The target is a DUF4280 domain-containing protein from Francisellaceae, and the sequence shown may be only one domain of it. The binder is a minibinder of 65 residues built from three helices.

Target sequence: MSNFVVNNALLKCSFGTTPTPLTILPKGSLVKGQSQLAATINDHIPMVNIKPFGMCNSPSNPAGMGKPIVPTPCPCVPIIPSPWTPPATKTKVNGQPALLKNAICMCVWGGQISINTPGQMIITAK

Starting design: DEEFEKEIEEFLKEFVKQYKYFKKKGLSNLKALRKAKRIAKKNYKKKKFSKEAKKILKEYFKFLQ

The site lies almost entirely in the target's loops and is largely greasy. The target's Pro46, Met47, Val48, Pro62, Met65, Val77, Ile79, Pro81, Val108 and Trp109 offer nonpolar surface, while its Lys27, Asn42, Asp43 and His44 add charge and polarity. Every structure and outcome below was computed by a prediction model, and none has been tested in the laboratory.

The model could not place the starting design on the target with confidence, so its residues have no reliable contacts to describe. Each step below was compared with the best design so far, which at the outset was the starting design.

## Step 1: E9N

The mutation E9N replaced a charged residue in the binder's helix 1 with a smaller, neutral one. Predicted binding was essentially unchanged, and the starting design was kept. Asn9 made only slight contact with the target's His44, Ile45, Ile80 and Pro81. A short polar side chain probably had little to offer there.

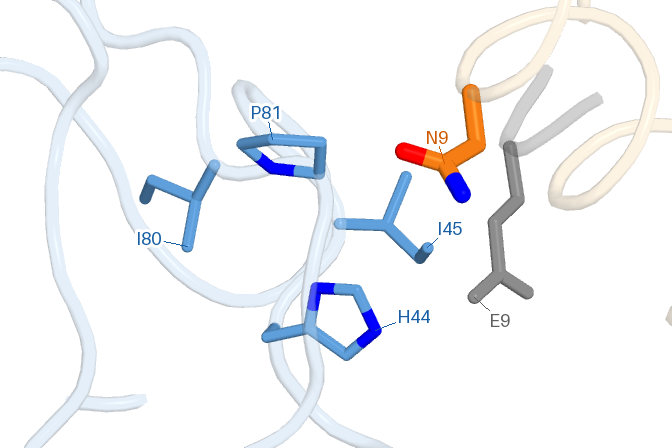
Close-up of E9N, with the old side chain in gray, the new one in orange and the target's His44, Ile45, Ile80 and Pro81 in blue. Here and below, any dashes link polar atoms that lie close in one sampled model; the description keeps to bonds found in a majority of the models.

## Step 2: E9R

At the same position in helix 1, E9R reversed the charge and lengthened the side chain. The mutation was predicted to be harmless, with no clear gain, so the starting design stayed in place. Arg9 hydrogen-bonded to the backbone of the target's Asn42 and lay against His44 and Ile45. Its length probably allowed this fuller contact, though the prediction did not reward it here.

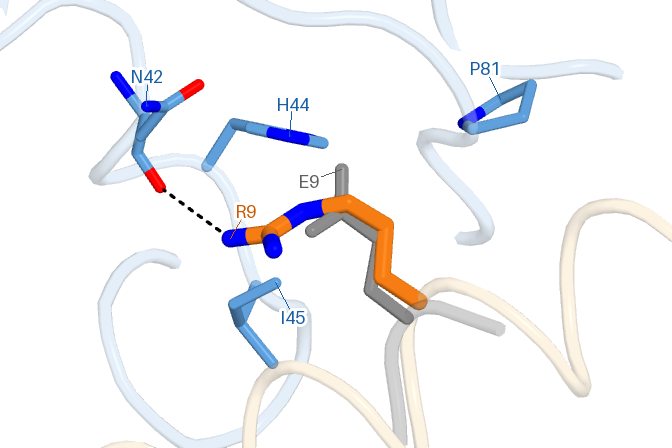
Close-up of E9R with the target's Asn42, His44, Ile45 and Pro81.

## Step 3: L30I

L30I exchanged one aliphatic residue for another of the same size in the binder's helix 2. Predicted binding was unchanged, and the mutation was not carried forward. Neither Leu30 nor Ile30 could be placed reliably, so the contacts cannot explain the result. Such a conservative swap would be expected to do little.

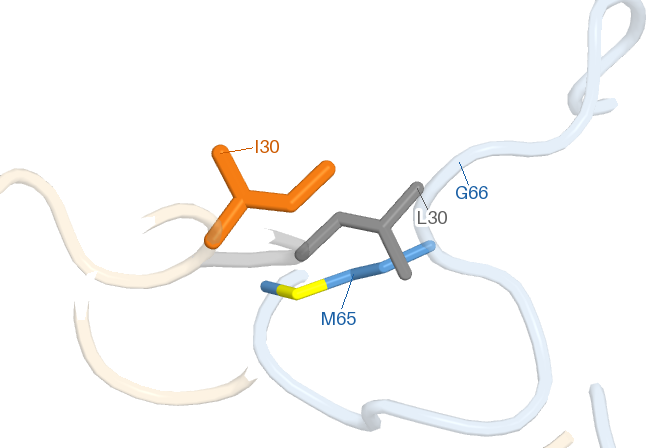
Close-up of L30I with the target's Met65 and Gly66.

## Step 4: E9S and L64I

This step paired E9S in helix 1 with L64I in helix 3. Together they were predicted neither to improve nor to impair binding, and the starting design was retained. The model gave no dependable position for either residue, before or after. The pair shows only that its combined effect was negligible.

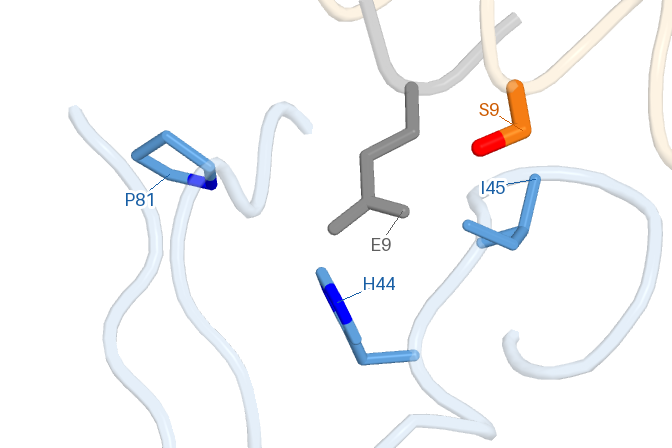
Close-up of E9S with the target's His44, Ile45 and Pro81.

## Step 5: Y60F

Y60F removed a hydroxyl group from an aromatic residue in the binder's helix 3. The change was predicted to be harmless, and the best design so far did not change. No trustworthy contacts were available for Tyr60 or Phe60. The result hints that the hydroxyl mattered little, since the ring itself was kept.

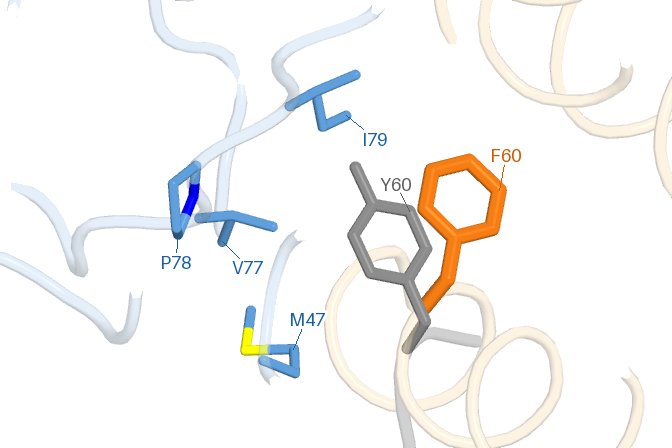
Close-up of Y60F with the target's Met47, Val77, Pro78 and Ile79.

## Step 6: E9R and K13L

E9R returned, now joined by K13L, which put a greasy residue in place of a charged one further along helix 1. Predicted binding was about the same, so neither mutation was kept. Neither new side chain had a reliable placement, and no contact accounts for the result.

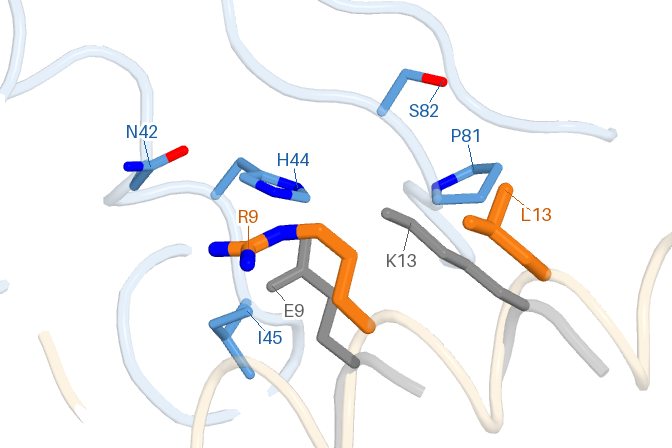
Close-up of E9R, from the step that also carried K13L, with the target's Asn42, His44, Ile45, Pro81 and Ser82.

## Step 7: I8L and Y60F

I8L, a swap between aliphatic residues in helix 1, was combined with Y60F in helix 3. The pair was predicted to bind worse, and the starting design remained the reference. Y60F alone had made no difference, so suspicion falls on I8L or on the combination. Without a confident placement, the contacts could not settle which.

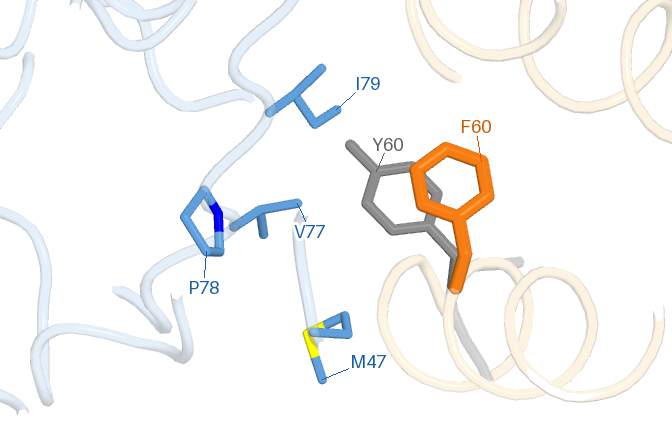
Close-up of Y60F, from the step that also carried I8L, with the target's Met47, Val77, Pro78 and Ile79.

## Step 8: F15M

F15M replaced an aromatic residue in helix 1 with a flexible, nonpolar one. Predicted binding was unchanged, and the mutation was set aside. Position 15 had no dependable contacts in either version. Both side chains are greasy, which may be why the exchange made so little difference.

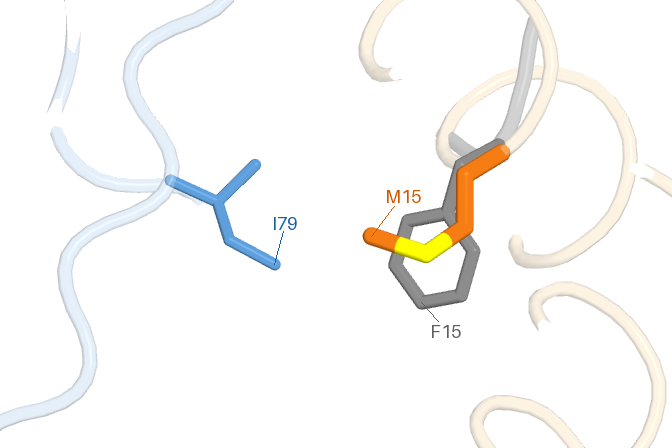
Close-up of F15M with the target's Ile79.

## Step 9: V16K and F63L

V16K introduced a positive charge in helix 1, and F63L traded an aromatic residue for a smaller aliphatic one in helix 3. The two together were predicted to be harmless but no better, so the starting design was kept. Lys16 lay against the target's Ile79 and Val108, and Leu63 against Met47 and Pro52. With no reliable earlier contacts to compare, the separate effects remained unknown.

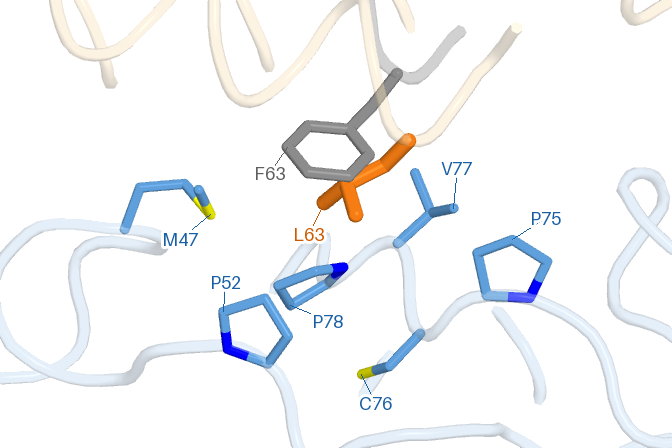
Close-up of F63L with the target's Met47, Pro52, Pro75, Cys76, Val77 and Pro78.

## Step 10: Y60I

Y60I placed a branched aliphatic residue where helix 3 had carried an aromatic one. It was predicted to improve binding by a large margin and became the best design so far. Tyr60 had no confident placement, whereas Ile60 nestled against the target's Pro46, Met47 and Ile79. Phe at this position had been no better than Tyr, so greasiness alone does not explain the gain; the compact shape of Ile probably suited this nonpolar patch.

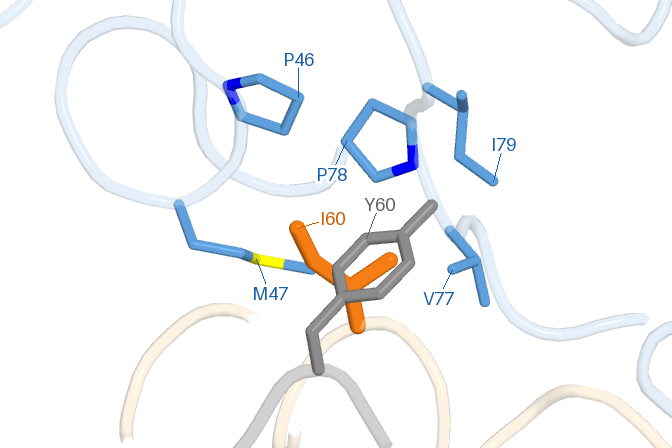
Close-up of Y60I with the target's Pro46, Met47, Val77, Pro78 and Ile79.

## Step 11: E5D and Q65F

E5D shortened an acidic residue in helix 1, and Q65F put an aromatic ring at the binder's C-terminal end. The double mutant was predicted to bind worse, so the design with Ile60 was kept. Asp5 preserved both the salt bridge to the target's Lys27 and the contact with Ile45. Gln65 had hydrogen-bonded to the backbone of the target's Met65, but Phe65 held no steady contact. Glu9 also lost its hydrogen bond to the target's His44. The loss of polar contacts may have contributed, but neither mutation was tested alone.

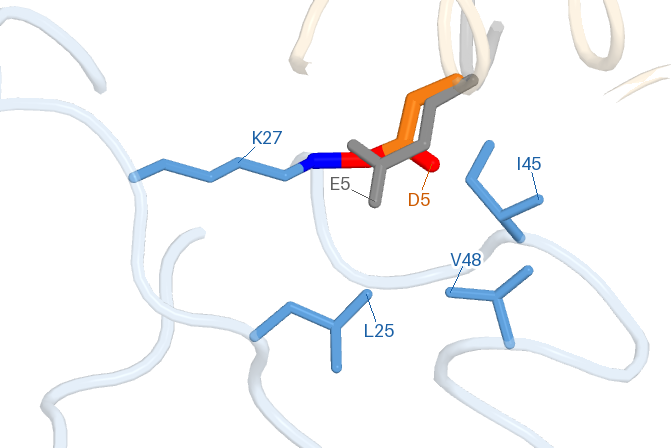
Close-up of E5D with the target's Leu25, Lys27, Ile45 and Val48.

## Step 12: I60W

I60W put a large aromatic residue in helix 3 in place of the newly adopted Ile. The mutation was predicted to be strongly harmful, and Ile60 stayed. Ile60 had rested against the target's Pro46, Met47 and Ile79; Trp60 had no confident placement at all. The bulk of Trp was probably too great for the space that Ile had filled.

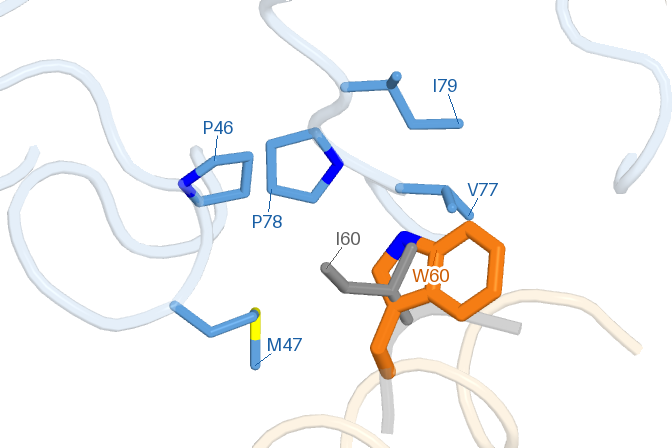
Close-up of I60W with the target's Pro46, Met47, Val77, Pro78 and Ile79.

## Step 13: L12F

L12F enlarged a greasy residue in helix 1. Predicted binding was greatly reduced, and Leu12 was retained. Phe12 kept the contact with the target's Pro46 and added Ile79, while the binder's Leu64 also gained Ile79. Ile60, however, lost its own contact with Ile79. The larger ring may have crowded Ile60 at this shared spot, so an added contact was no guarantee of a better interface.

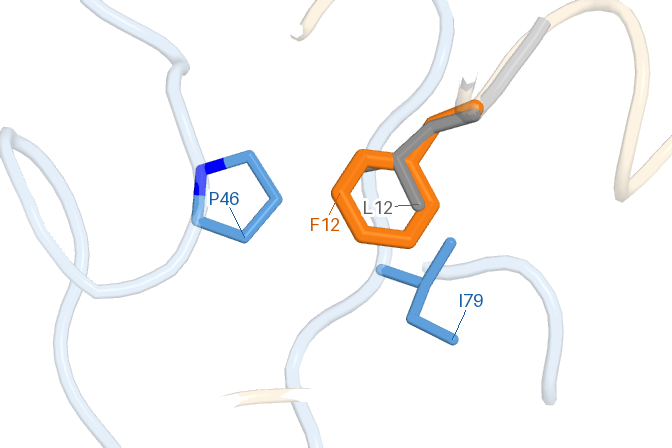
Close-up of L12F with the target's Pro46 and Ile79.

## Step 14: L12Y and I60H

L12Y in helix 1 was combined with I60H in helix 3. The pair was predicted to destabilize the complex severely, and neither mutation was kept. Tyr12 touched the target's Ile45 and Pro46 and hydrogen-bonded to the backbone of Ile80. His60 kept Met47, gave up Pro46 and Ile79, and met Val77 and Pro78, with a hydrogen bond to the backbone of Pro78. The binder also shifted on the target, and Glu5 lost its salt bridge to Lys27 while Glu9 gained one. Polar groups brought into a greasy area may have been costly, but the two effects cannot be separated.

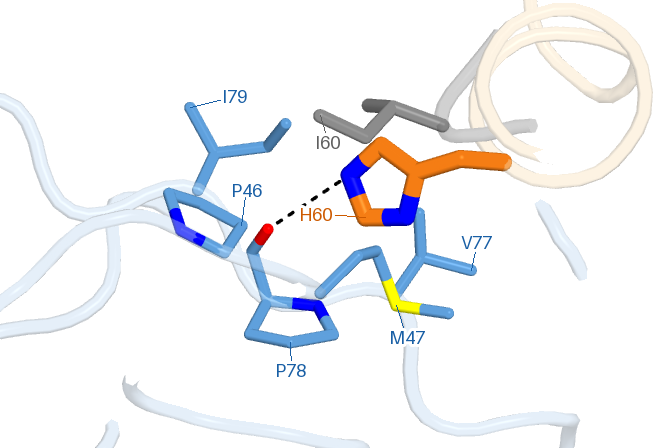
Close-up of I60H with the target's Pro46, Met47, Val77, Pro78 and Ile79.

## Step 15: L12W

L12W tested the largest aromatic side chain at position 12 in helix 1. The mutant was predicted to bind far worse, so Leu12 again remained. Trp12 still met the target's Pro46, added Ile79 and hydrogen-bonded to the backbone of Pro46. Yet the binder shifted: Glu9 lost its contacts with His44, and Val16 lost Val108. As with Phe12, the extra bulk was probably poorly accommodated.

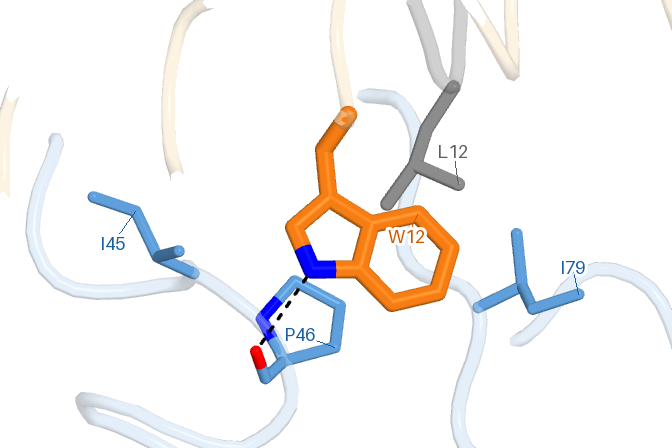
Close-up of L12W with the target's Ile45, Pro46 and Ile79.

## Step 16: N29P and F63L

N29P replaced a polar residue in helix 2 with a rigid, nonpolar one, while F63L again made position 63 in helix 3 smaller. Together they were predicted to improve binding, and this double mutant became the best design so far. Asn29 had only grazed the target's Ser60, whereas Pro29 lay against Met65. Leu63 kept the contact with Val77 but lost the one Phe63 had made with Pro75, and Leu64 gained Ile79. The new nonpolar contacts may have helped, though the credit cannot be divided between the mutations.

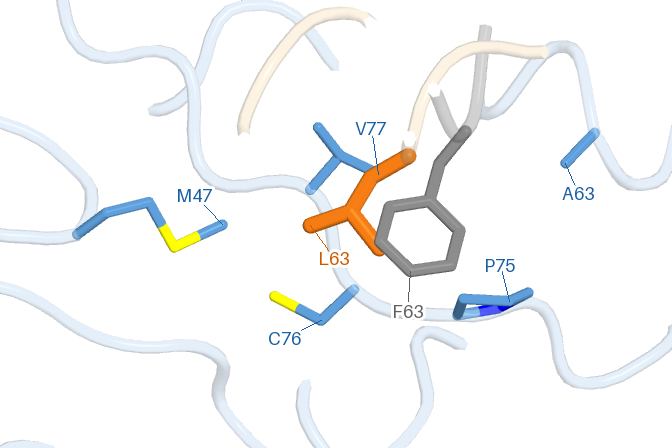
Close-up of F63L with the target's Met47, Ala63, Pro75, Cys76 and Val77.

## Step 17: L64N

L64N put a polar residue in place of a greasy one in helix 3. It was predicted to impair binding, and Leu64 was kept. Leu64 had covered the target's Val77, Ile79 and Trp109, while Asn64 held no steady contact. Leu12, Tyr19 and Pro29 each picked up a proline contact, but these evidently did not compensate. A polar side chain was likely a poor match for such nonpolar neighbors.

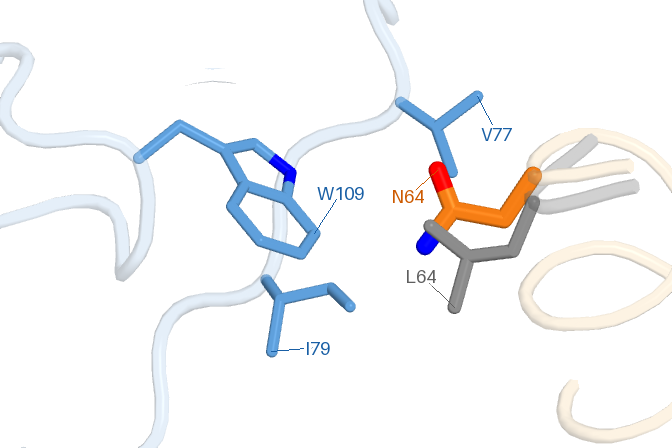
Close-up of L64N with the target's Val77, Ile79 and Trp109.

## Step 18: E5S and Y19D

E5S removed a charge from helix 1, and Y19D replaced an aromatic residue with an acidic one in the same helix. Predicted binding was reduced, and both original residues stayed. Ser5 still met the target's Ile45 but lost the salt bridge to Lys27, although it also relieved Glu5's closeness to the like-charged Asp43. Tyr19 had lain against Val108 and Trp109; Asp19 scarcely reached Trp109. Losing the charge pairing and the aromatic contact plausibly hurt, but their shares are unknown.

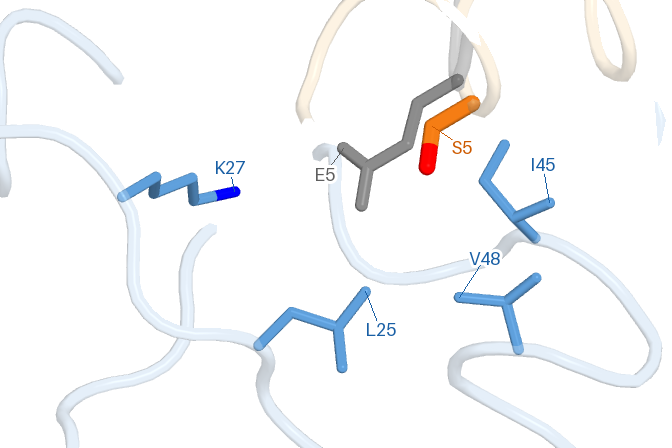
Close-up of E5S with the target's Leu25, Lys27, Ile45 and Val48.

## Step 19: E9R

E9R was tried in helix 1 once more, now alongside Pro29, Ile60 and Leu63. This time it was predicted to bind better, and it became the best design so far. Glu9 had contacted only the target's His44, including a hydrogen bond. Arg9 met Asn42, His44 and Ile45, and hydrogen-bonded to the backbone of Asn42. Tyr19 and Pro29 also gained Pro62, though Lys13 lost Pro81. The longer side chain probably helped by reaching more of the target, a benefit not seen when the same mutation was made in the starting design.

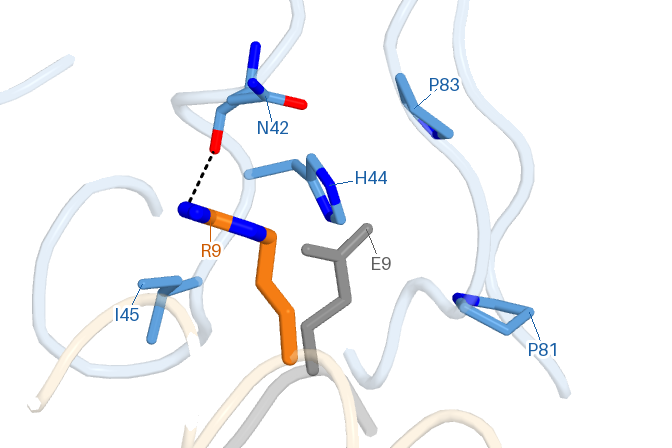
Close-up of E9R with the target's Asn42, His44, Ile45, Pro81 and Pro83.

## The final design

The overall best was the design from step 19, carrying E9R, N29P, Y60I and F63L. It was predicted to bind far better than the starting design, with a confidently modelled interface.

Final design: DEEFEKEIREFLKEFVKQYKYFKKKGLSPLKALRKAKRIAKKNYKKKKFSKEAKKILKEIFKLLQ

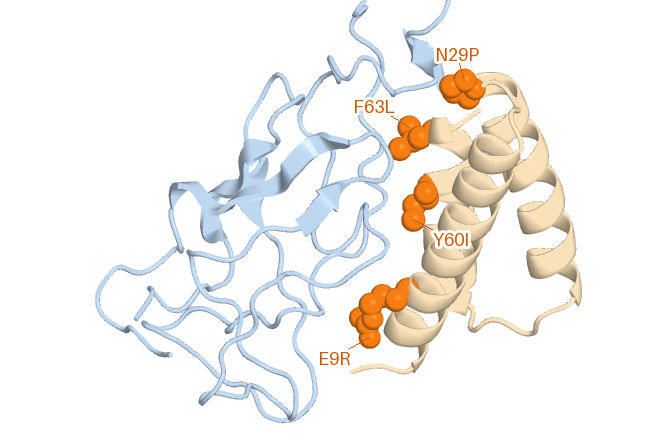
The whole final complex, with the target in pale blue, the binder in pale orange and the side chains that differ from the start as orange spheres.

## What this target wants from a binder

The predictions favor a mostly greasy interface with a few polar contacts at one end. Position 60 is the clearest lesson: it wants a compact aliphatic side chain, Ile, against the target's Pro46 and Ile79. Tyr and Phe brought no such gain, and Trp was strongly unfavorable; His also fared badly, though only alongside L12Y.

Position 12 favors Leu against Pro46. Phe and Trp added contacts yet were predicted to be much worse, so filling more space there is best avoided. Position 64 needs a nonpolar residue facing Val77, Ile79 and Trp109, and Asn was a poor substitute.

At position 9, Arg is favored for its reach to Asn42, His44 and Ile45, but its benefit appeared only in the improved design. Pro29 and Leu63 are favored as a pair, in contact with Pro62 and Met65, and with Met47 and Val77, respectively; their separate worth is unresolved. Keeping Glu5 near Lys27 and Tyr19 against Pro62, Val108 and Trp109 also looks prudent, although changes at both positions were tested only in combination.